# Reshaping a nanobody against a HepT-like ribonuclease domain

A leucine near the end of a helix sits at the centre of this site on a HepT-like ribonuclease domain-containing protein, with charged side chains and a proline-bearing loop nearby. The binder is a 117-residue nanobody. Every structure and binding outcome here is predicted rather than measured.

Target: MRGGDPGLYIELMAKAARDAIIFVEGLSDQDFLIDEKTQHAVSMCLIVIGENAKRLFAVAPDAMRGHDDIPWISMARMRDRIAHGYEDLHMGVIWKTVRDDLPPLVKALETMLLSYPDPESSTHDRA

Starting nanobody: EVQLVESGGGLVQTGGSLRLSCTASGSNVRIYIMGWYRQVPGTQYELVAGITEDGDITYEDSVKGRFTISRDNAKNTLYLQMNSLKPEDTGMYYCAGRFRNSRGRSWGQGTQVTVSS

Predicted starting complex, target first:
């Protein structure tokens, strides 16, 4: 990828968010709190989401304007909390993030992705 | 590699209807998101209608109430029913999608829609 690809970063965020939702499907909060394997899998998805939010901001901050419904800063901060303080992080917070915040996030990201223009190319001829 | 083939474009008078079809083919096609895009001369591509994996639909404001996107997952086919067509709808219409069995966006070759007054 040359100079970053904002569409790719949005796609990776959406995929990771959908994966996290799928991983907890069928679980209660009590099931999740004792399931370390699923906790780790979901935490990795949240890291991917937050890291790609940081990448998108670095290369295309204007693409994020008009999308105030997407919690860009909170996702980046969640990534930092997991990466630097996982042992102190309550899994109930992770659970609520996946159950409450990720479903509307997926919808917003996929809508953004549908409308995002393709990167410029020297040979683009689909016009 | 997923290949997209559009059909259904043509010449129609104002107030008329057209139905566009887009069929995806390839090994193990798994549709993630798909949409119809158009380009009028001198402009960039714009989303006309899109549909996500869960069936959530987005329409461009100028086509709401007139166009209907739908899909048939068994046939890997996306449709755009275009009613109450206006000259402003004239353009080259492309099907494009992202698929879980491949990377990036795949585009069709386009189908021309021309609405005469």
């Amino acid at each position: 990828m040359r100079g970053g690809d904002p569409g790719l970063y949005i796609e990776l965020m959406a995929k990771a968010a959908r994966d996290a939702i799928i991983f907890v499907e069928g679980l209660s909060d009590q099931d999740f709190l004792i399931d370390e394997k699923t906790q780790h899998a979901v935490s990795m998805c949240l890291i991917v989401i937050g890291e790609n939010a940081k990448r998108l901001f670095a290369v295309a901050p204007d693409a994020m304007r008009g999308h105030d419904d997407i919690p860009w800063i909170s996702m980046a901060r969640m990534r930092d909390r997991i990466a630097h303080g996982y042992e102190d992080l309550h899994m109930g917070v992770i659970w609520k993030t996946v159950r409450d915040d990720l479903p509307p996030l997926v919808k917003a990201l996929e809508t953004m992705l549908l409308s995002y223009p393709d990167p410029e190319s020297s040979t683009h001829d689909r016009a | 590699e997923v290949q997209l083939v559009e059909s259904g474009g043509g010449l129609v008078q104002t107030g008329g209807s057209l139905r566009l079809s887009c069929t995806a083919s390839g090994s193990n096609v798994r549709i993630y998101i798909m949409g119809w895009y158009r380009q009028v001369p001198g402009t960039q591509y714009e989303l006309v209608a899109g549909i996500t994996e869960d069936g959530d639909i987005t329409y461009e404001d100028s086509v709401k109430g007139r166009f209907t996107i739908s899909r048939d997952n068994a046939k890997n086919t996306l449709y755009l029913q275009m009613n109450s067509l206006k000259p402003e709808d004239t353009g080259m219409y492309y099907c494009a999608g992202r698929f879980r069995n491949s990377r990036g966006r795949s585009w069709g070759q386009g189908t021309q829609v021309t609405v005469s007054s």

Numbering runs sequentially along each chain and follows no antibody scheme. All swaps are in the nanobody, and each design is compared with the baseline, the best design so far.

## G50A/R98H

What do G50A and R98H do together? In CDR2, Gly50 grazes the target's central leucine, Leu114. In CDR3, Arg98 forms a salt bridge with the target's Glu11 and rests against its Leu113.

This design is far less likely to bind, by the model, and has no reliable placement. Crowding at position 50 or the shorter, mostly neutral histidine could be responsible. The starting design remains the baseline.

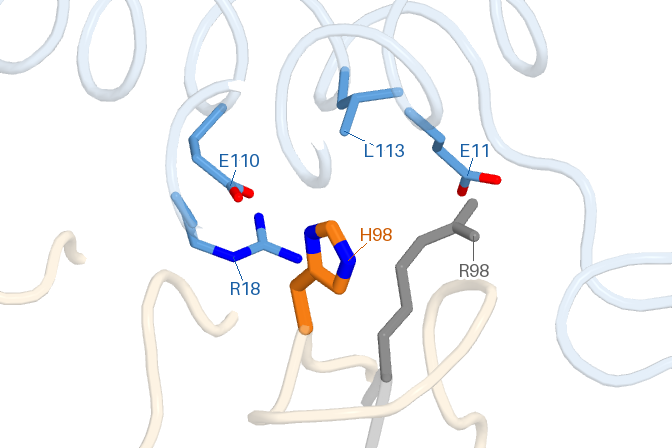
R98H near target Glu11, Arg18, Glu110 and Leu113, with the old side chain gray, the new one orange and target residues blue. In every panel, a dashed line is a polar contact in that particular model; a bond that most other predictions lack is treated as absent in the text.

## R105W

How does tryptophan compare with CDR3's Arg105, which pairs with the target's Asp118?

The design is predicted to bind more tightly and becomes the baseline. Trp105 lies against the target's Leu113, Pro117 and Asp118. The pose shifts, bringing binder Thr58 onto target Thr111 and letting binder Trp107 hydrogen-bond to the Asp118 backbone. A broad ring over leucine and proline probably offers more than an exposed salt bridge.

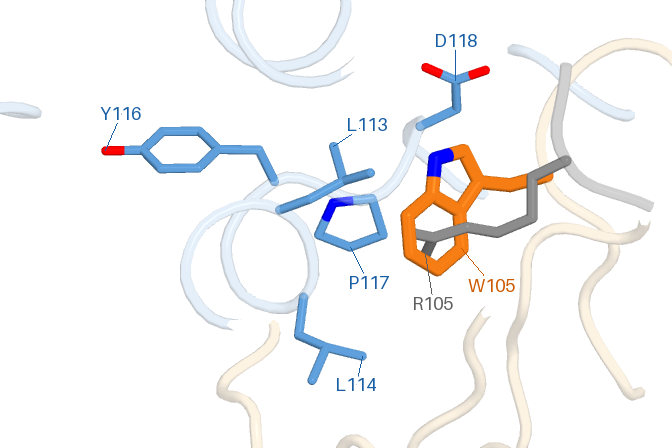
R105W beside target Leu113, Pro117 and Asp118.

## M34D/T58R

What follows from M34D and T58R? Met34 in CDR1 only brushes the target's Leu114, while Thr58 in CDR2 leans on its Thr111.

Predicted binding is essentially unchanged, and neither swap is kept. Arg58 retains the Thr111 contact and adds a hydrogen bond to the target's Ser115. Asp34 stays marginal, though a charge at this usually inward-facing position might offset a gain.

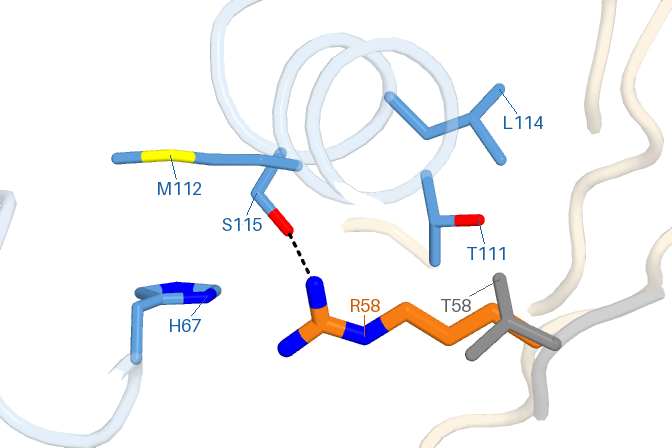
T58R near target Thr111 and Ser115.

## D54R/R103Y

What happens with D54R and R103Y? Asp54 in CDR2 bridges to the target's Arg18 but lies near its like-charged Glu110. Arg103 in CDR3 skims the target's Arg126.

Predicted binding is reduced, so the baseline stands. Arg54 switches partners to Glu110, and Tyr103 finds no lasting contact. Trading away the Arg18 pairing may be the cost, though the swaps are not separated.

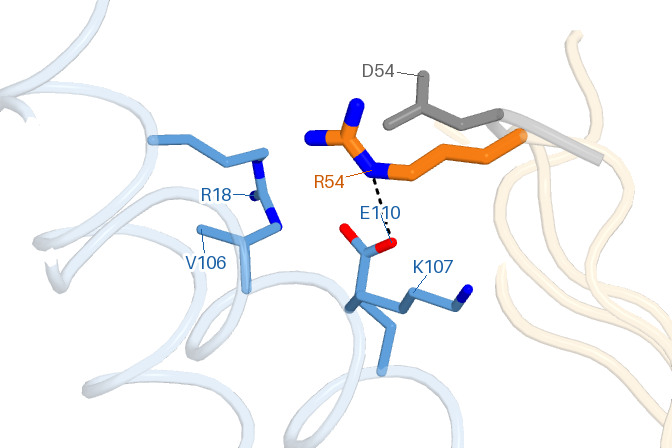
D54R with target Arg18, Lys107 and Glu110.

## G35I/E53D

How does the nanobody respond to G35I and E53D? Gly35 in CDR1 lightly touches the target's Leu114, and Glu53 in CDR2 pairs with its Arg18.

By the model, binding becomes much less likely, with no dependable pose, and the pair is dropped. Isoleucine may fill space that Leu114 needs, while the shorter aspartate may struggle to reach Arg18.

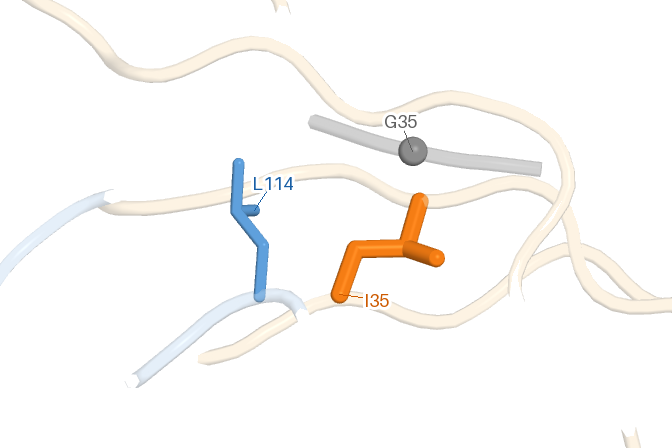
G35I beside target Leu114.

## Y32F/M34P

What do Y32F and M34P do to CDR1? Tyr32 lies against the target's Glu110 and hydrogen-bonds to it, while Met34 is at the fringe of its Leu114.

The design is predicted to bind far more weakly and is set aside. Phe32 has no stable contact. In the shifted pose, binder Ile33 leaves the target's Leu113 and Leu114, and binder Asp56 loses its bridge to target Lys107. The missing hydroxyl, a strand distorted by proline, or both could explain this.

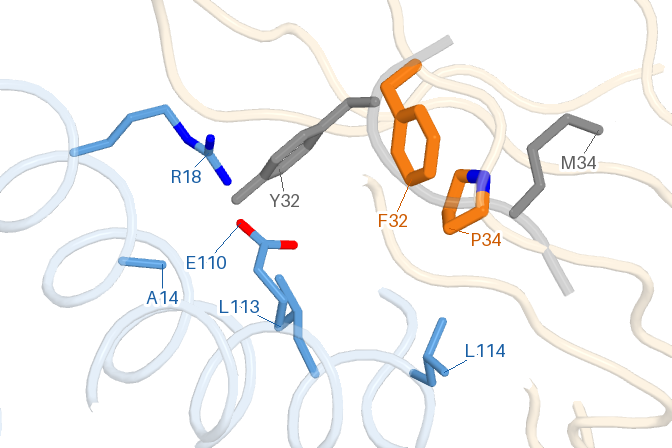
Y32F/M34P near target Glu110, Leu113 and Leu114.

## G104R

What does arginine do in place of CDR3's Gly104, which has no regular target contact?

Predicted binding stays about level, as does the baseline. Arg104 just reaches the target's Ser121, suggesting that this position faces mostly solvent.

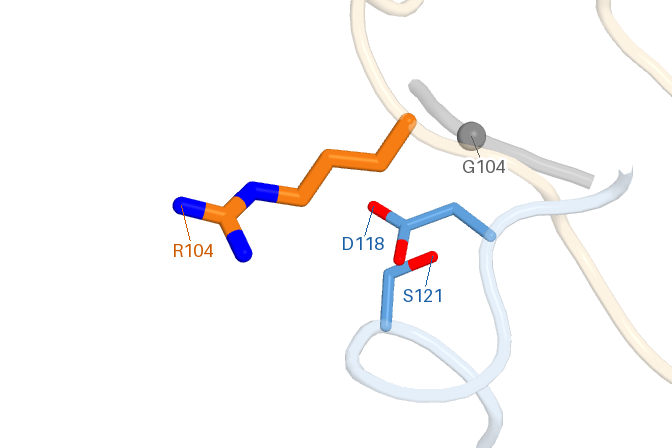
G104R near target Asp118 and Ser121.

## R100Y

Does it matter that CDR3's Arg100 sits near another positive charge, the target's Arg18?

Swapping it for tyrosine leaves predicted binding much the same, and the swap is not kept. Tyr100 makes only glancing contact with Arg18. The repulsion is presumably mild, perhaps screened by water.

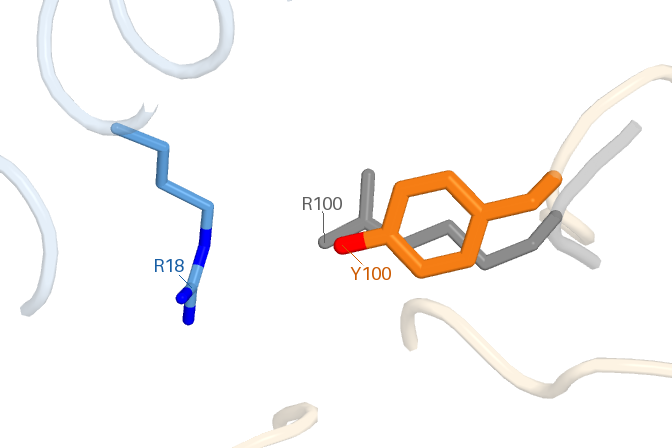
R100Y beside target Arg18.

## G50L

What does leucine do in place of Gly50, at the edge of the target's Leu114?

The design is far less likely to bind, by the model, and is discarded. No trustworthy pose emerges. Glycine probably leaves room for Leu114, which would also fit the result of G50A/R98H.

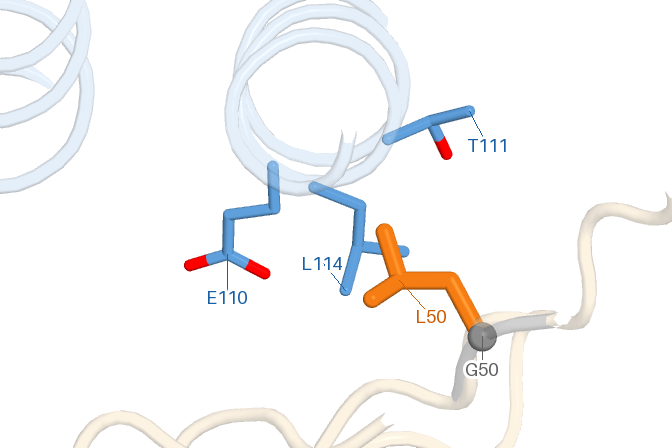
G50L laid onto the earlier design's pose, near target Glu110, Thr111 and Leu114.

## I31L/D56S

What is the effect of I31L and D56S? Ile31 in CDR1 has no persistent contact, while Asp56 in CDR2 lies against the target's Lys107 and forms a salt bridge with it.

This design is predicted to bind more weakly and is not adopted. Leu31 remains uninvolved, and Ser56 merely grazes the target's Lys107 and Thr111. The lost charge pair is the likelier cause, though it is not tested alone.

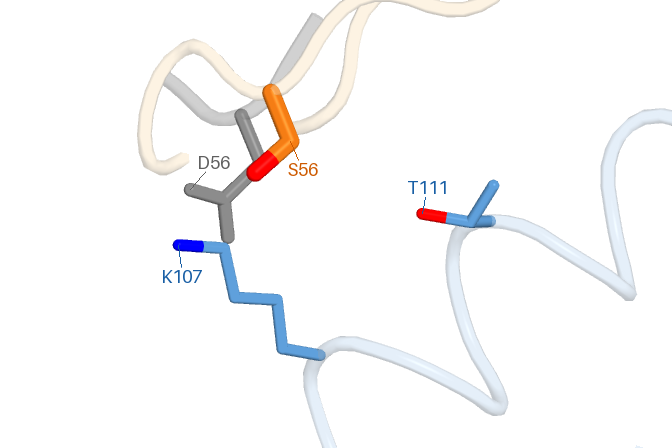
D56S near target Lys107 and Thr111.

## W105Y

How does tyrosine compare with Trp105, which covers the target's Leu113, Pro117 and Asp118?

Predicted binding is reduced, so tryptophan stays. Tyr105 keeps Pro117, hydrogen-bonds to the Leu113 backbone and uses its own backbone to bond with the target's Ser121. Binder Thr58 slips off target Thr111. The larger ring's coverage seems to count for more than these polar contacts.

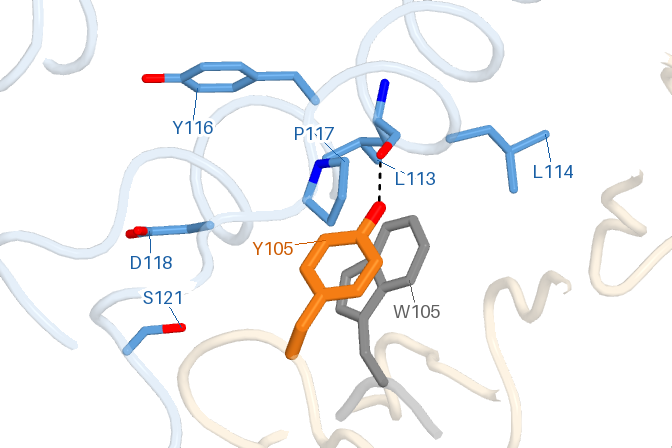
W105Y with target Leu113, Pro117, Asp118 and Ser121.

## T52Y/G104Y

What comes of T52Y and G104Y? Thr52 in CDR2 rests on the target's Glu110, and Gly104 has no consistent partner.

The design is predicted to bind much more weakly, and the baseline holds. Tyr52 contacts the target's Lys107, Glu110, Thr111 and Leu114, with a hydrogen bond to Thr111, while Tyr104 brushes its Asp5. These added contacts do not explain the outcome. Bulk at 52 may disturb the fit, as binder Thr58 loses Thr111.

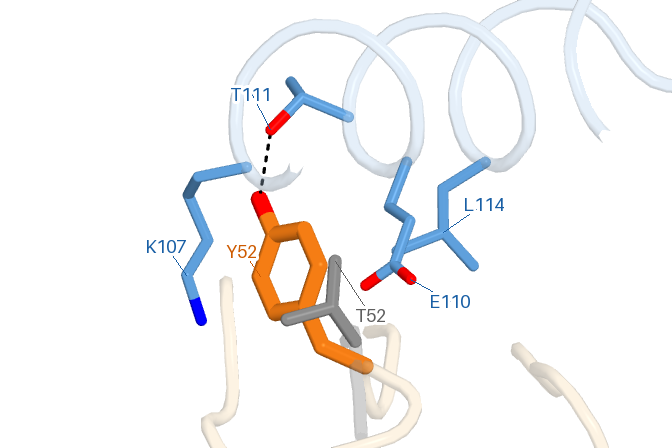
T52Y among target Lys107, Glu110, Thr111 and Leu114.

## I33L/T58K

What do I33L and T58K change? Ile33 in CDR1 sits against the target's Leu113 and Leu114, and Thr58 against its Thr111.

Predicted binding is improved, making this the new baseline. Leu33 holds both leucines and also reaches the target's Glu110. Lys58 keeps Thr111 and hydrogen-bonds to the target's Ser115. Leucine's shape may suit the helix better, and lysine's length adds reach, but neither swap can be credited alone.

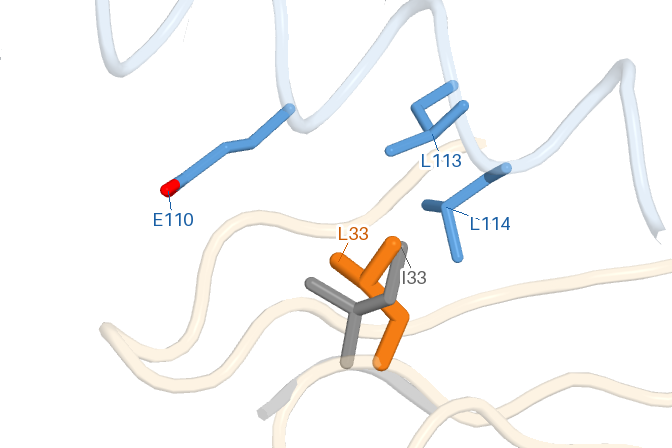
I33L against target Glu110, Leu113 and Leu114.

## R98S

What happens when serine replaces Arg98, the salt-bridge partner of the target's Glu11?

Predicted binding is roughly unchanged, and the baseline keeps arginine. Ser98 makes no sustained contact, so the bridge appears dispensable.

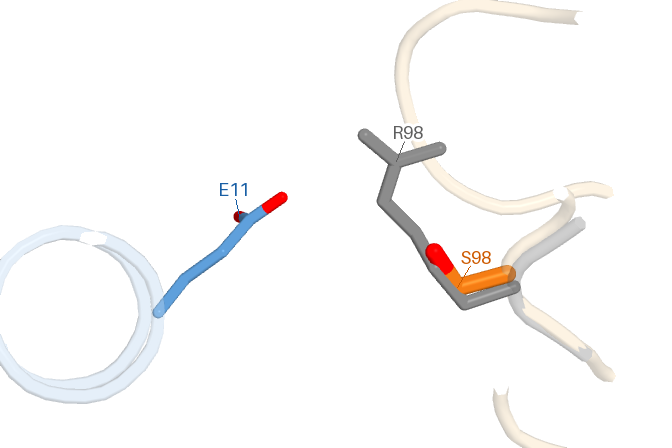
R98S near target Glu11.

## R98K/N101D

How do R98K and N101D fare in CDR3? Arg98 pairs with the target's Glu11, while Asn101 has no fixed partner.

The design is about as likely to bind as the baseline, by the model, and does not replace it. Lys98 nestles against Glu11 and preserves the bridge, and Asp101 stays clear of the target, so the interface changes little.

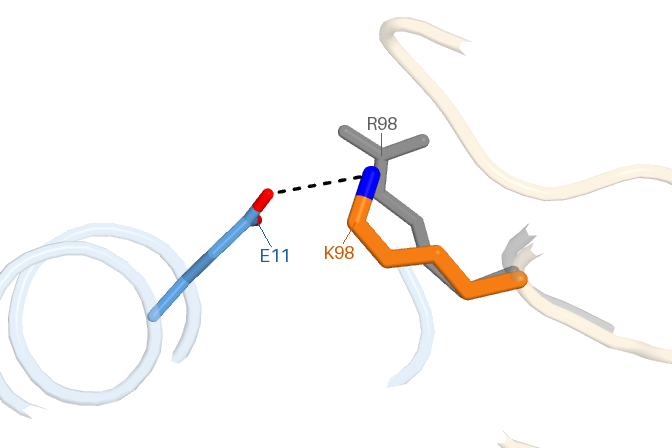
R98K beside target Glu11.

## R98K/G104R

What if R98K accompanies G104R? The old Arg98 bridges to the target's Glu11, and Gly104 has no steady partner.

Predicted binding is effectively unchanged, so neither swap carries forward. Lys98 maintains the bridge. Arg104 skims the target's Asp118 and Asp125, probably too loosely for opposite charges to help.

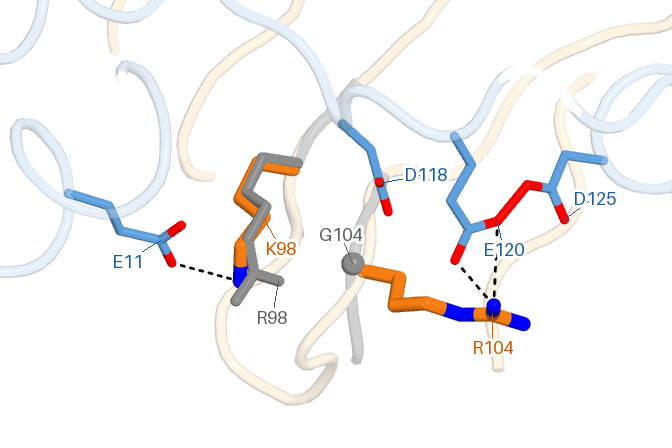
R98K/G104R near target Glu11, Asp118 and Asp125.

## R98G

What does glycine do in place of Arg98, opposite the target's Glu11?

The design is predicted to bind more weakly and is not kept. Gly98 has no lasting contact, and binder Tyr32 moves its hydrogen bond from the target's Glu110 to Glu11. Since serine also gives up the bridge without penalty, glycine's flexibility is a likelier cause than the missing charge.

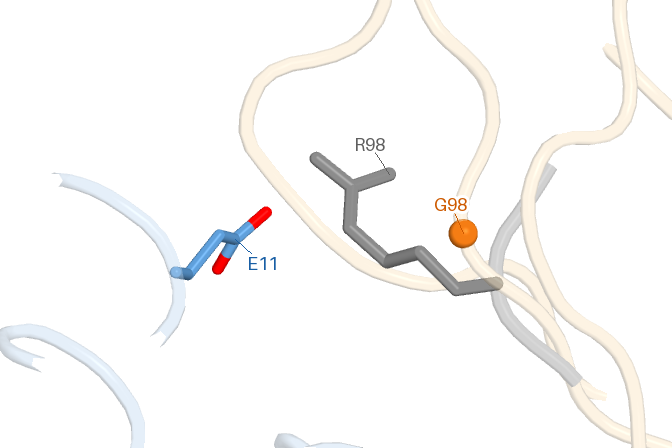
R98G near target Glu11.

## T52H/D54V

What do T52H and D54V do to CDR2? Thr52 now touches the target's Glu110 and Leu114, and Asp54 pairs with its Arg18.

Binding is less likely, by the model, and the baseline is retained. His52 hydrogen-bonds to Glu110 but leaves Leu114, while Val54 gives up Arg18 and meets the target's Lys107. The pose shifts, parting binder Tyr32's hydrogen bond to Glu110 and binder Lys58's contact with target Thr111. Either the added bulk or the lost charge could be responsible.

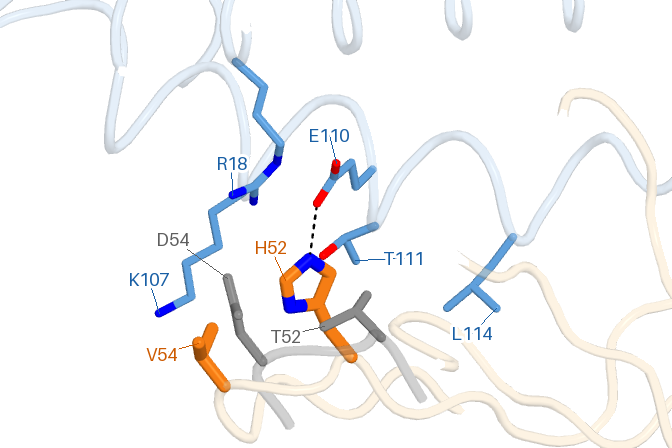
T52H/D54V with target Arg18, Lys107, Glu110 and Leu114.

## What this target wants

The best design carries I33L/T58K/R105W. It is predicted to bind far more tightly than the starting nanobody, and its modelled interface is moderately confident.

Final nanobody: EVQLVESGGGLVQTGGSLRLSCTASGSNVRIYLMGWYRQVPGTQYELVAGITEDGDIKYEDSVKGRFTISRDNAKNTLYLQMNSLKPEDTGMYYCAGRFRNSRGWSWGQGTQVTVSS

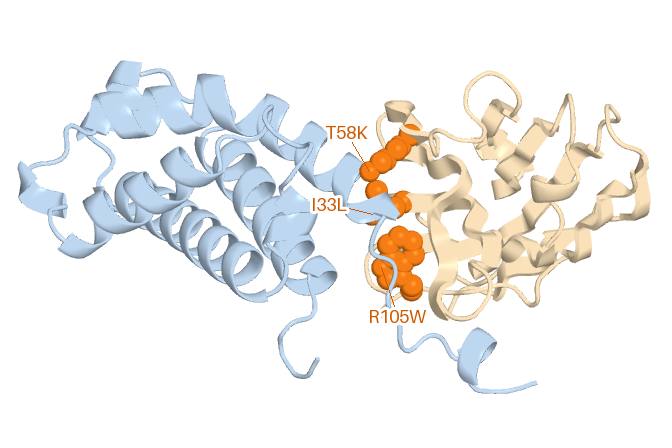
The final complex, with the target pale blue, the nanobody pale orange and side chains that differ from the start as orange spheres.

The predictions favor a close, largely nonpolar fit around the target's Leu114. Binder Leu33, Leu47 and Thr52 surround it, framework Tyr37 hydrogen-bonds to its backbone, and glycines at 35 and 50 appear to leave it room. The target's Pro117 suits aromatic cover from binder Tyr37, Trp105 and Trp107, with tryptophan preferred over arginine or tyrosine at 105.

Around this centre, the predictions favor keeping binder Tyr32 bonded to target Glu110, acids at 54 and 56 facing target Arg18 and Lys107, and Lys58 reaching target Ser115. This evidence comes largely from paired swaps, so individual contributions are uncertain. Binder positions 100, 101 and 104 look more permissive, and 98 accepts arginine, lysine or serine.

The changes to avoid, by the model, are leucine at 50, glycine at 98 and, less certainly, any other side chain at 50, bulk at 35 or 52, proline at 34 and loss of either CDR2 aspartate.